The surface that this nanobody covered on its target, a lysozyme inhibitor LprI-like N-terminal domain-containing protein, was a helical face. It offered a tyrosine, asparagines and nonpolar side chains, interspersed with charged residues, many of them lysines.

Target sequence: MKKLMLALLVLFYGVAHAECKTGNVYSDIECFEKQLKTDKAKMNKIYNKLASNLDSEGKASLENSQKAWLDYRTKQCSGLMGYYGSQAMGAGSHLIILSCEADKTKERLNELKSLDL

Starting nanobody: QVQLVETGGGLVQPGGSLRLSCTASGFTFRDSRMNWVRQAPGKGLEWLSSILGDGSYTTYADSVKGRFTISRDNAKNTLYLQMNSLQPDDTAVYFCARGLYGSGDDDFDYWGQGTQVTVSS

Folding the sequences together gives this model.
Amino acid sequence: MKKLMLALLVLFYGVAHAECKTGNVYSDIECFEKQLKTDKAKMNKIYNKLASNLDSEGKASLENSQKAWLDYRTKQCSGLMGYYGSQAMGAGSHLIILSCEADKTKERLNELKSLDL
Amino acid sequence: QVQLVETGGGLVQPGGSLRLSCTASGFTFRDSRMNWVRQAPGKGLEWLSSILGDGSYTTYADSVKGRFTISRDNAKNTLYLQMNSLQPDDTAVYFCARGLYGSGDDDFDYWGQGTQVTVSS
């Protein structure tokens, strides 16, 4: 179980962006926080651009899709990954949650950008 | 250097009205979805309303639908909340926040300092 949990943590951490994976937990947290802030701002911008070209039905569909995605990200990162992170000492659990949030937010940002034709 | 500053709170009698304002700086206001959130004494945060960057789409929590109206003036970088038919349960600190609405913890990246609204006889 400890080896599986460590392997899962290392695997998840290794899937995160290389520029934020330095091996220093506190500087990696700061890097992911900065990335997450940047990507959330970009997501807000692309979301408003997409919505501006939709009728009211399209706006409602985009809204519902975004709400479902945010609920999923919270449950996956703060919920499930937070549970696995609670098995780690010190700042490791915060890093696991942030890495998850950064990954999911980048994926969603790219998904929304793909709709901007 | 994102800044959000709320004004317009105060004391009002039940059934009264207030208009809150939020002045934004440090970002391109018209490109951002904006929100109003409140926190009653001893309670958690409650999302109230959001508006798209161009103002073309608004959403409301059931608790305020029909009584509150969100709007924005992008030329003035200002977000508004018109609050009508206020009741004692509306007593709270009211915050404007930038971000897309999320479940519970809300995914807002910048908050104002808040403005107090008190509804009492």

Nothing here rests on binding measurements; structures and outcomes alike were predicted. Residues are numbered sequentially along each chain, not by an antibody scheme. All edits were made in the binder, each time on the best design so far, called the reference. Edits came in pairs, so each outcome belongs to the pair.

## Trial 1: positions 54 and 57

The CDR2 edits p.Asp54His and p.Tyr57Met replaced an aspartate that grazed target Ser52 and a tyrosine resting against target Lys59 and Ala60. Predicted binding was far weaker. The variant could not be placed reliably, but flexible methionine may have been a poor substitute for the ring.

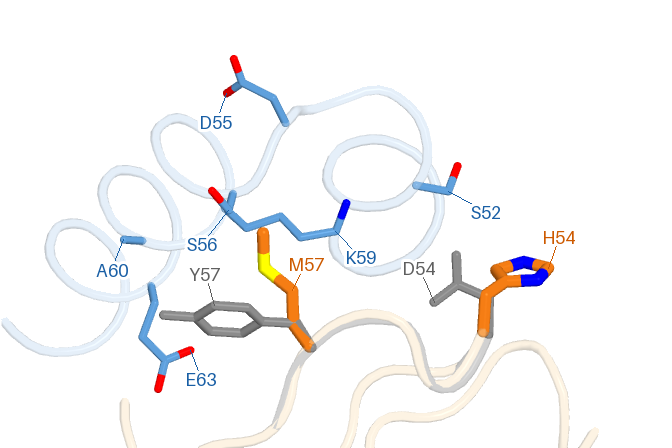
The edits p.Tyr57Met and p.Asp54His (old side chains gray, new orange) are laid onto the reference pose near target Ser52, Lys59 and Ala60 (blue). Dashes in these pictures mark polar contacts in a single prediction; the text counts only contacts that most of the models share.

## Trial 2: positions 52 and 100

Next came p.Leu52Ile and p.Leu100Val. Leu52 in CDR2 lay against target Tyr47, Ala51 and Lys59, and Leu100 in CDR3 against target Met43, Asn44, Tyr47 and Gln66. The pair was predicted to impair binding. No dependable structure emerged; side chains that branch nearer the backbone may fit less well around target Tyr47.

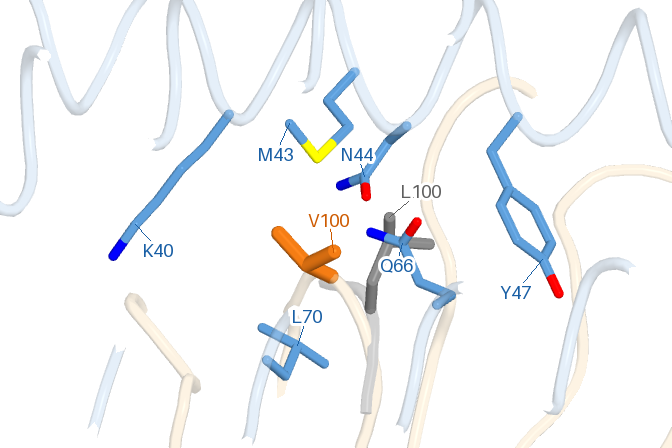
The edit p.Leu100Val is shown with target Met43, Asn44, Tyr47 and Gln66.

## Trial 3: positions 31 and 32

In CDR1, p.Asp31Gly and p.Ser32Leu changed an aspartate whose backbone hydrogen-bonded to target Asn48 and a serine brushing target Asn44 and Asn48. By the model, the variant was much less likely to bind. Its contacts were uncertain, though glycine could have loosened the loop or leucine crowded it.

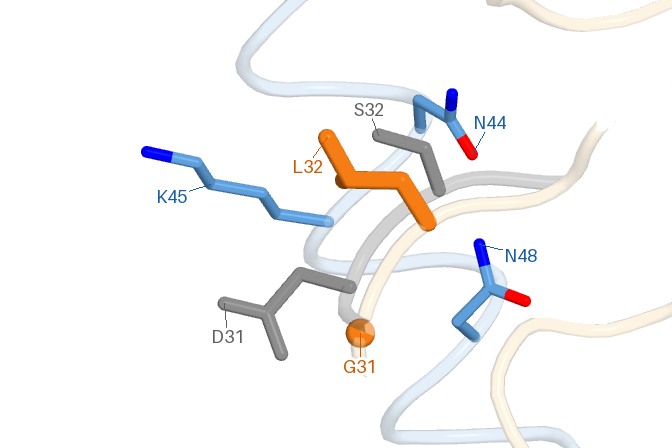
The edits p.Ser32Leu and p.Asp31Gly appear beside target Asn44, Lys45 and Asn48.

## Trial 4: positions 57 and 101

The edits p.Tyr57Gln and p.Tyr101Trp replaced the ring on target Lys59 and Ala60 and a CDR3 ring on target Lys67. They were predicted to destabilize the complex severely. With no trustworthy placement, lost packing at 57 and excess bulk at 101 remained guesses.

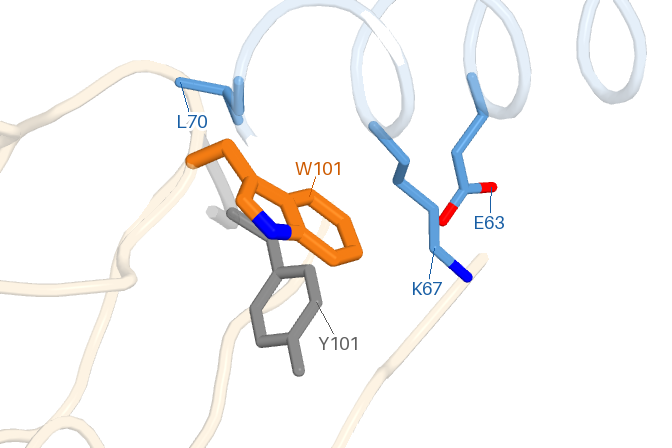
The edit p.Tyr101Trp is drawn with target Glu63, Lys67 and Leu70.

## Trial 5: positions 57 and 100

Here p.Tyr57Phe removed the hydroxyl from the ring on target Lys59 and Ala60, while p.Leu100Glu replaced the leucine against target Met43 and Tyr47. Predicted binding was much weaker. The geometry was unresolved, but burying a carboxylate among nonpolar groups would probably be costly.

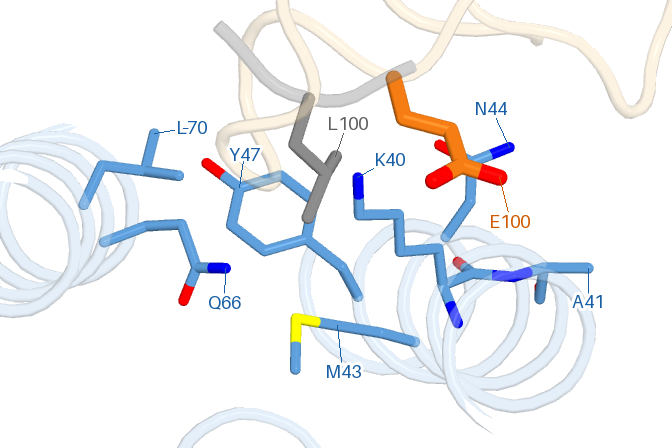
Target Met43, Asn44 and Tyr47 are shown with p.Leu100Glu.

## Trial 6: positions 32 and 101

Before p.Ser32Asn and p.Tyr101Lys, the serine skimmed target Asn44 and Asn48, and the tyrosine leaned on target Lys67. The edits were predicted to impair binding greatly. No clear binding mode was found; the new lysine might have been repelled by the target's.

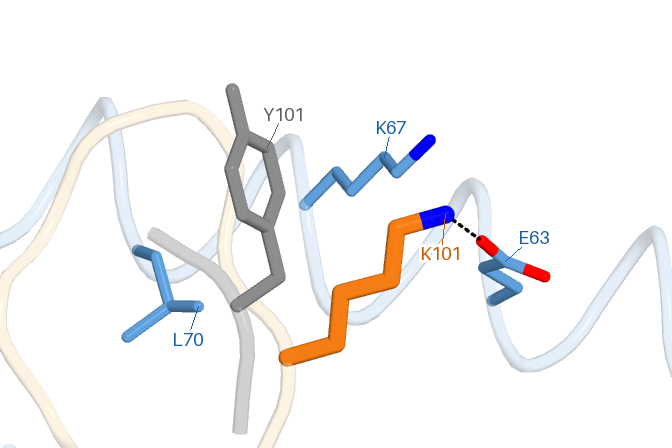
The edit p.Tyr101Lys appears near target Glu63, Lys67 and Leu70.

## Trial 7: positions 31 and 107

This trial combined p.Asp31Tyr and p.Asp107Glu. Asp31 bonded through its backbone to target Asn48, while Asp107 in CDR3 touched target Leu70 and formed a salt bridge with target Arg73. The model rated the variant far less likely to bind, so the start remained the reference. The new contacts were unknown. Glutamate kept the charge, suggesting trouble with its extra length or with the tyrosine.

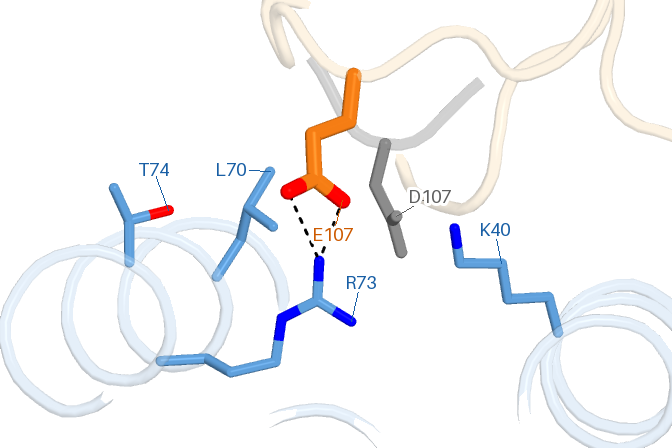
The edit p.Asp107Glu is shown with target Lys40, Leu70 and Arg73.

## Trial 8: positions 33 and 102

The edits were p.Arg33His and p.Gly102Thr. Arg33 in CDR1 formed a salt bridge with target Glu63, a hydrogen bond to target Tyr47 and a backbone bond to target Asn44; Gly102 in CDR3 scarcely reached target Leu70. Predicted binding was stronger, and both edits entered the reference.

His33 kept only the backbone bond, and Thr102 made no lasting contact. Binder Tyr57, however, now touched and hydrogen-bonded to target Glu63, perhaps because the shorter residue at 33 left room. Losing a salt bridge need not be costly when a neighbor can take over its partner.

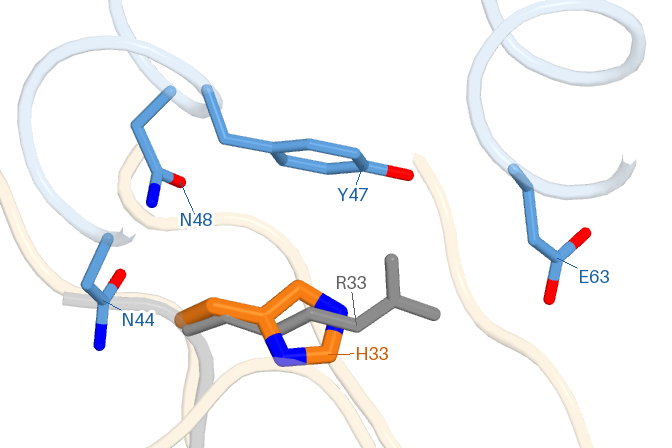
The edit p.Arg33His is drawn with target Asn44, Tyr47 and Glu63.

## Trial 9: positions 100 and 106

In CDR3, p.Leu100Phe enlarged the residue on target Met43, Asn44, Tyr47 and Gln66, and p.Asp106Gly removed an acid that lay near target Glu101 and bonded through its backbone to target Lys40. Predicted binding was about unchanged, and the reference stayed.

Phe100 kept the leucine's partners except Met43, while Gly106 had no persistent contact. Binder Asp31 gained target Lys45, Thr102 took over target Lys67 from Tyr101, and Tyr57 lost its hydrogen bond. Gains and losses may have cancelled.

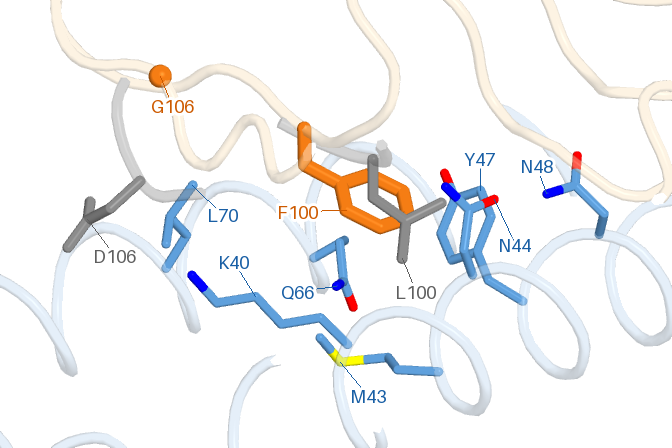
The edits p.Leu100Phe and p.Asp106Gly appear with target Lys40, Met43 and Tyr47.

## Trial 10: positions 52 and 103

The pair p.Leu52Ile and p.Ser103Phe altered the leucine on target Tyr47, Ala51 and Lys59 and a CDR3 serine hydrogen-bonded to target Thr74. It was predicted to destabilize the complex greatly. Placement was unreliable, but phenylalanine cannot make the serine's bond, and isoleucine may have fitted poorly.

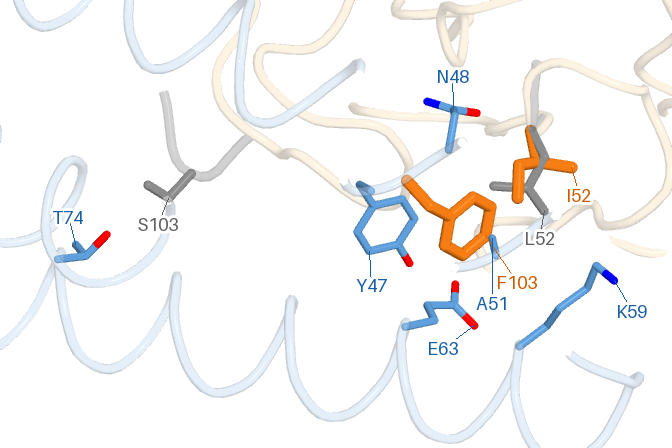
The edits p.Leu52Ile and p.Ser103Phe are laid onto the reference pose near target Tyr47, Ala51 and Thr74.

## Trial 11: positions 101 and 104

With p.Tyr101Leu and p.Gly104Leu, leucines replaced the ring on target Lys67 and a CDR3 glycine without a regular partner. Predicted binding was far weaker. Leu101 met target Gln66, binder Thr102 picked up target Lys67, and Leu104 stayed unengaged. These shifts hardly explain the loss; the loop may have needed glycine's flexibility.

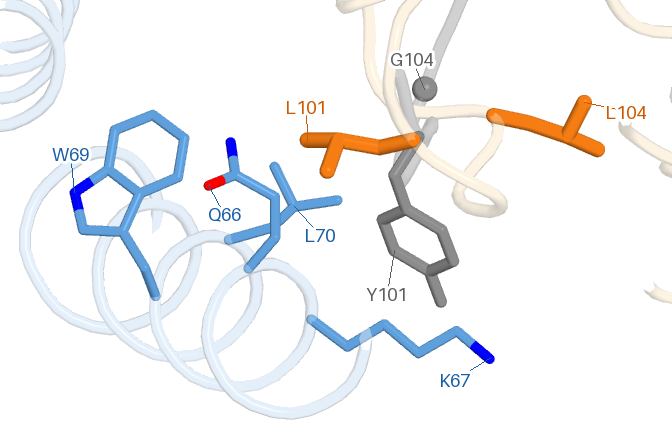
The edits p.Tyr101Leu and p.Gly104Leu are shown with target Gln66, Lys67 and Leu70.

## Trial 12: positions 31 and 107

The edits p.Asp31Ile and p.Asp107His replaced the aspartate backbone-bonded to target Asn48 and the one now salt-bridged to target Lys40 and Arg73. The variant was much less likely to bind, by the model. Although it lacked a credible structure, a mostly neutral histidine would be expected to forfeit those bridges.

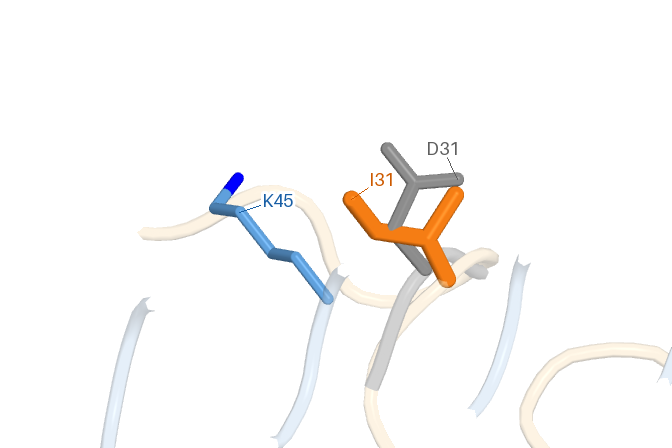
The edit p.Asp31Ile is laid onto the reference pose beside target Lys45.

## Trial 13: positions 52 and 100

Through p.Leu52Ser and p.Leu100Glu, both leucines touching target Tyr47 became polar. This was predicted to impair binding severely. No contacts could be assigned with confidence, but losing nonpolar cover for that tyrosine was a plausible cause.

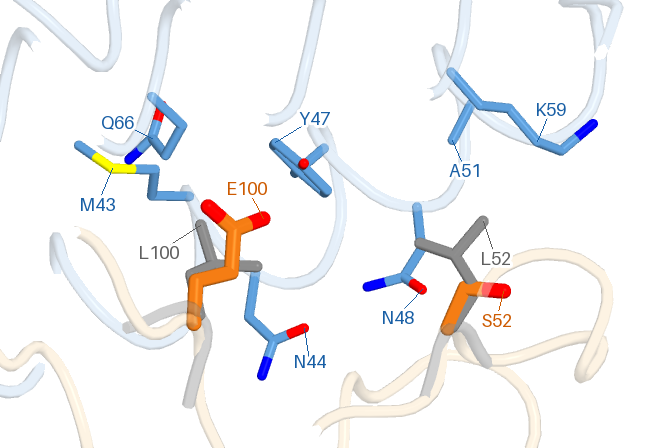
The edits p.Leu100Glu and p.Leu52Ser are overlaid on the reference pose with target Met43, Tyr47 and Ala51.

## Trial 14: positions 33 and 57

Next were p.His33Leu and p.Tyr57Arg. His33 bonded through its backbone to target Asn44; Tyr57 lay across target Lys59, Ala60 and Glu63, hydrogen-bonding to the last. The edits were predicted to stabilize the complex and were carried forward.

Leu33 retained the backbone bond. Arg57 still rested on target Lys59 and Ala60 and formed a salt bridge with target Glu63. Arginine probably suited the site because its long stem can pack while its charged tip meets the acid.

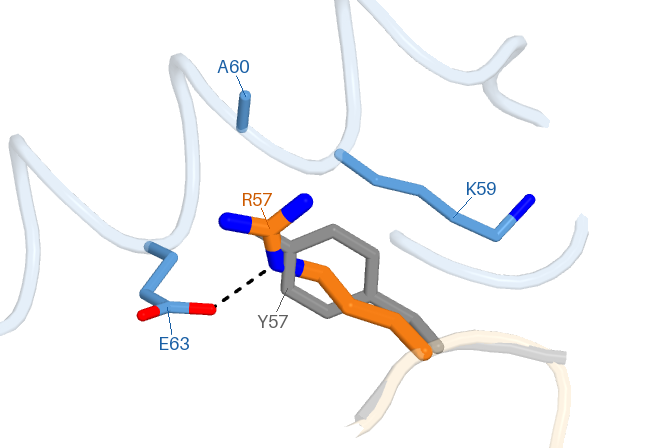
The edit p.Tyr57Arg is drawn with target Lys59, Ala60 and Glu63.

## Trial 15: positions 57 and 100

The edits p.Arg57Tyr and p.Leu100Pro replaced the arginine paired with target Glu63 and the leucine on target Met43, Asn44 and Tyr47. Predicted binding was much weaker. Tyr57 traded the salt bridge for a hydrogen bond and lost target Ala60, Pro100 lost target Asn44, and binder Leu52 and Tyr101 both left target Tyr47. Proline may have distorted the loop.

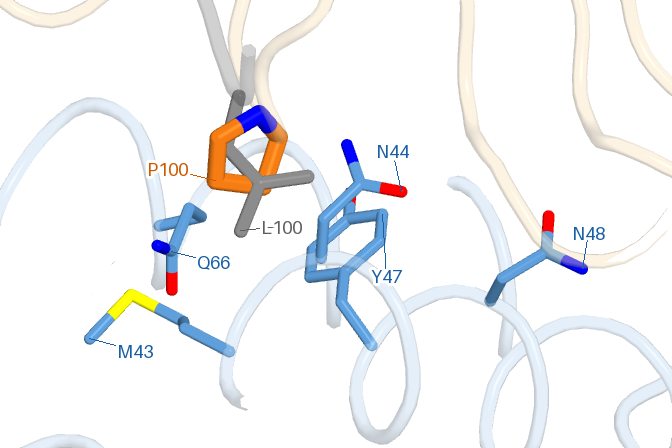
The edit p.Leu100Pro appears with target Met43, Asn44 and Tyr47.

## Trial 16: positions 57 and 107

Here p.Arg57Tyr accompanied p.Asp107Gly. The arginine had paired with target Glu63, and the aspartate with target Lys40 and Arg73. The variant was less likely to bind, by the model. Tyr57 touched target Lys59 and hydrogen-bonded to target Glu63, Gly107 had no stable partner, and binder Asp109 settled against target Lys40. These contacts apparently did not repay the lost salt bridges.

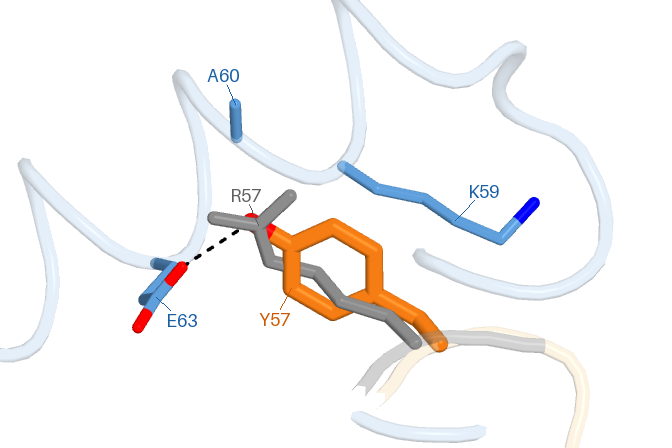
Target Lys59, Ala60 and Glu63 are shown with p.Arg57Tyr.

## Trial 17: positions 31 and 52

The edits p.Asp31Tyr and p.Leu52Ile changed the residue backbone-bonded to target Asn48 and the leucine on target Tyr47, Ala51 and Lys59. They were predicted to destabilize the complex markedly. The pose was uncertain, and either edit could have contributed, since each had appeared in earlier losses.

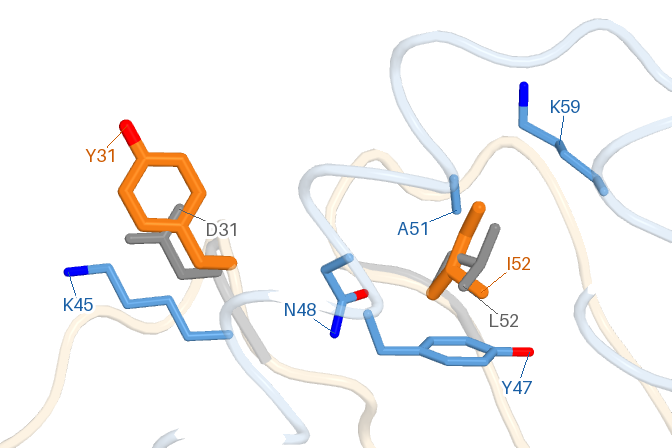
The edits p.Asp31Tyr and p.Leu52Ile are laid onto the reference pose near target Lys45, Tyr47 and Asn48.

## Trial 18: positions 99 and 100

In CDR3, p.Gly99Asp and p.Leu100Gly replaced a glycine in faint contact with target Asn44 and the leucine on target Met43, Asn44 and Tyr47. Predicted binding was far weaker. No convincing arrangement resulted; removing the leucine side chain probably left a gap, and the aspartate may have lacked room.

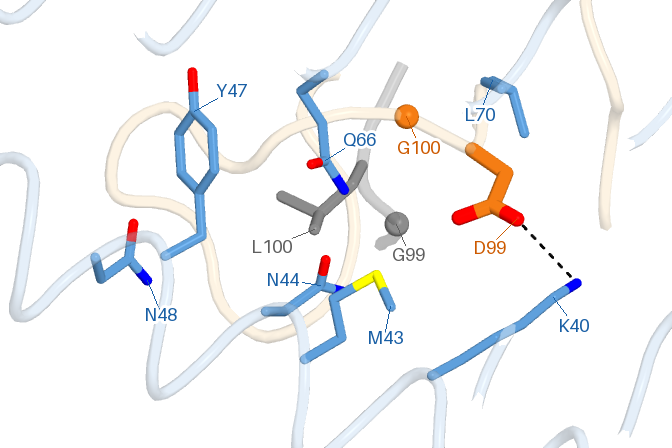
The edits p.Leu100Gly and p.Gly99Asp are drawn with target Met43, Asn44 and Tyr47.

## Trial 19: positions 33 and 101

This trial paired p.Leu33Thr with p.Tyr101Ala. Leu33 bonded through its backbone to target Asn44, while Tyr101 by now touched target Tyr47, Glu63, Gln66 and Lys67, hydrogen-bonding to the first. The pair was predicted to improve binding, and the variant became the reference.

Thr33 kept the backbone bond and added a hydrogen bond to target Asn48, whereas Ala101 merely grazed target Leu70. Binder Leu100, Thr102 and Asp105 gained packing against target Gln66, Lys67 and Leu70, respectively, while binder Asp31 and Ser103 lost their hydrogen bonds. Threonine may have suited the target's asparagines, and alanine may have let CDR3 resettle.

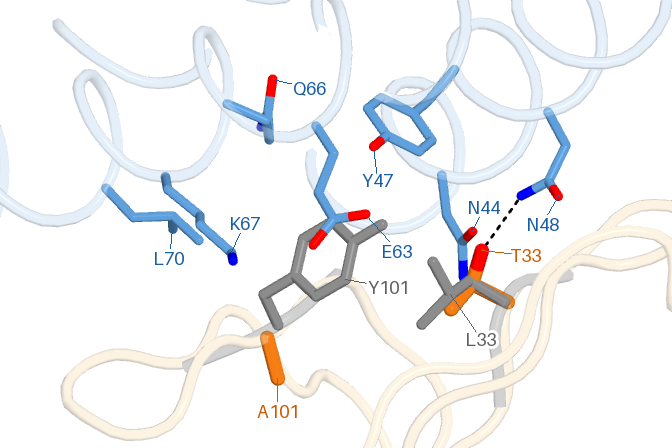
The edits p.Tyr101Ala and p.Leu33Thr appear with target Asn44, Tyr47, Asn48 and Leu70.

## The resulting design

The best design came from trial 19. It differed from the start by p.Arg33Thr, p.Tyr57Arg, p.Tyr101Ala and p.Gly102Thr, and its predicted binding was far stronger, with a confidently modelled interface.

Final nanobody: QVQLVETGGGLVQPGGSLRLSCTASGFTFRDSTMNWVRQAPGKGLEWLSSILGDGSRTTYADSVKGRFTISRDNAKNTLYLQMNSLQPDDTAVYFCARGLATSGDDDFDYWGQGTQVTVSS

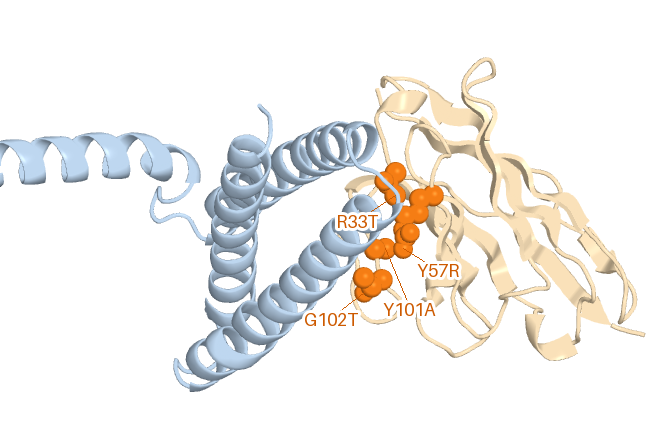
The whole final complex shows the target in pale blue and the binder in pale orange, with side chains that differ from the start as orange spheres.

The predictions favored a nonpolar center with complementary charges on either side. Binder Leu52 and Leu100 covered target Tyr47, binder Arg57 paired with target Glu63, and binder Asp107 bridged target Lys40 and Arg73. A small, polar threonine at 33 engaged target Asn44 and Asn48, with the backbone of binder Gly53 also bonding to the latter. Position 101 needed no ring in this setting, where binder Thr102 covered target Lys67.

Although no edit was tested alone, the predictions argued against isoleucine or serine at 52 and against smaller, acidic or proline residues at 100, where phenylalanine appeared tolerable. They also favored keeping the aspartates at 31 and 107 and the glycines at 99 and 104, and avoiding larger side chains at 32 and 103.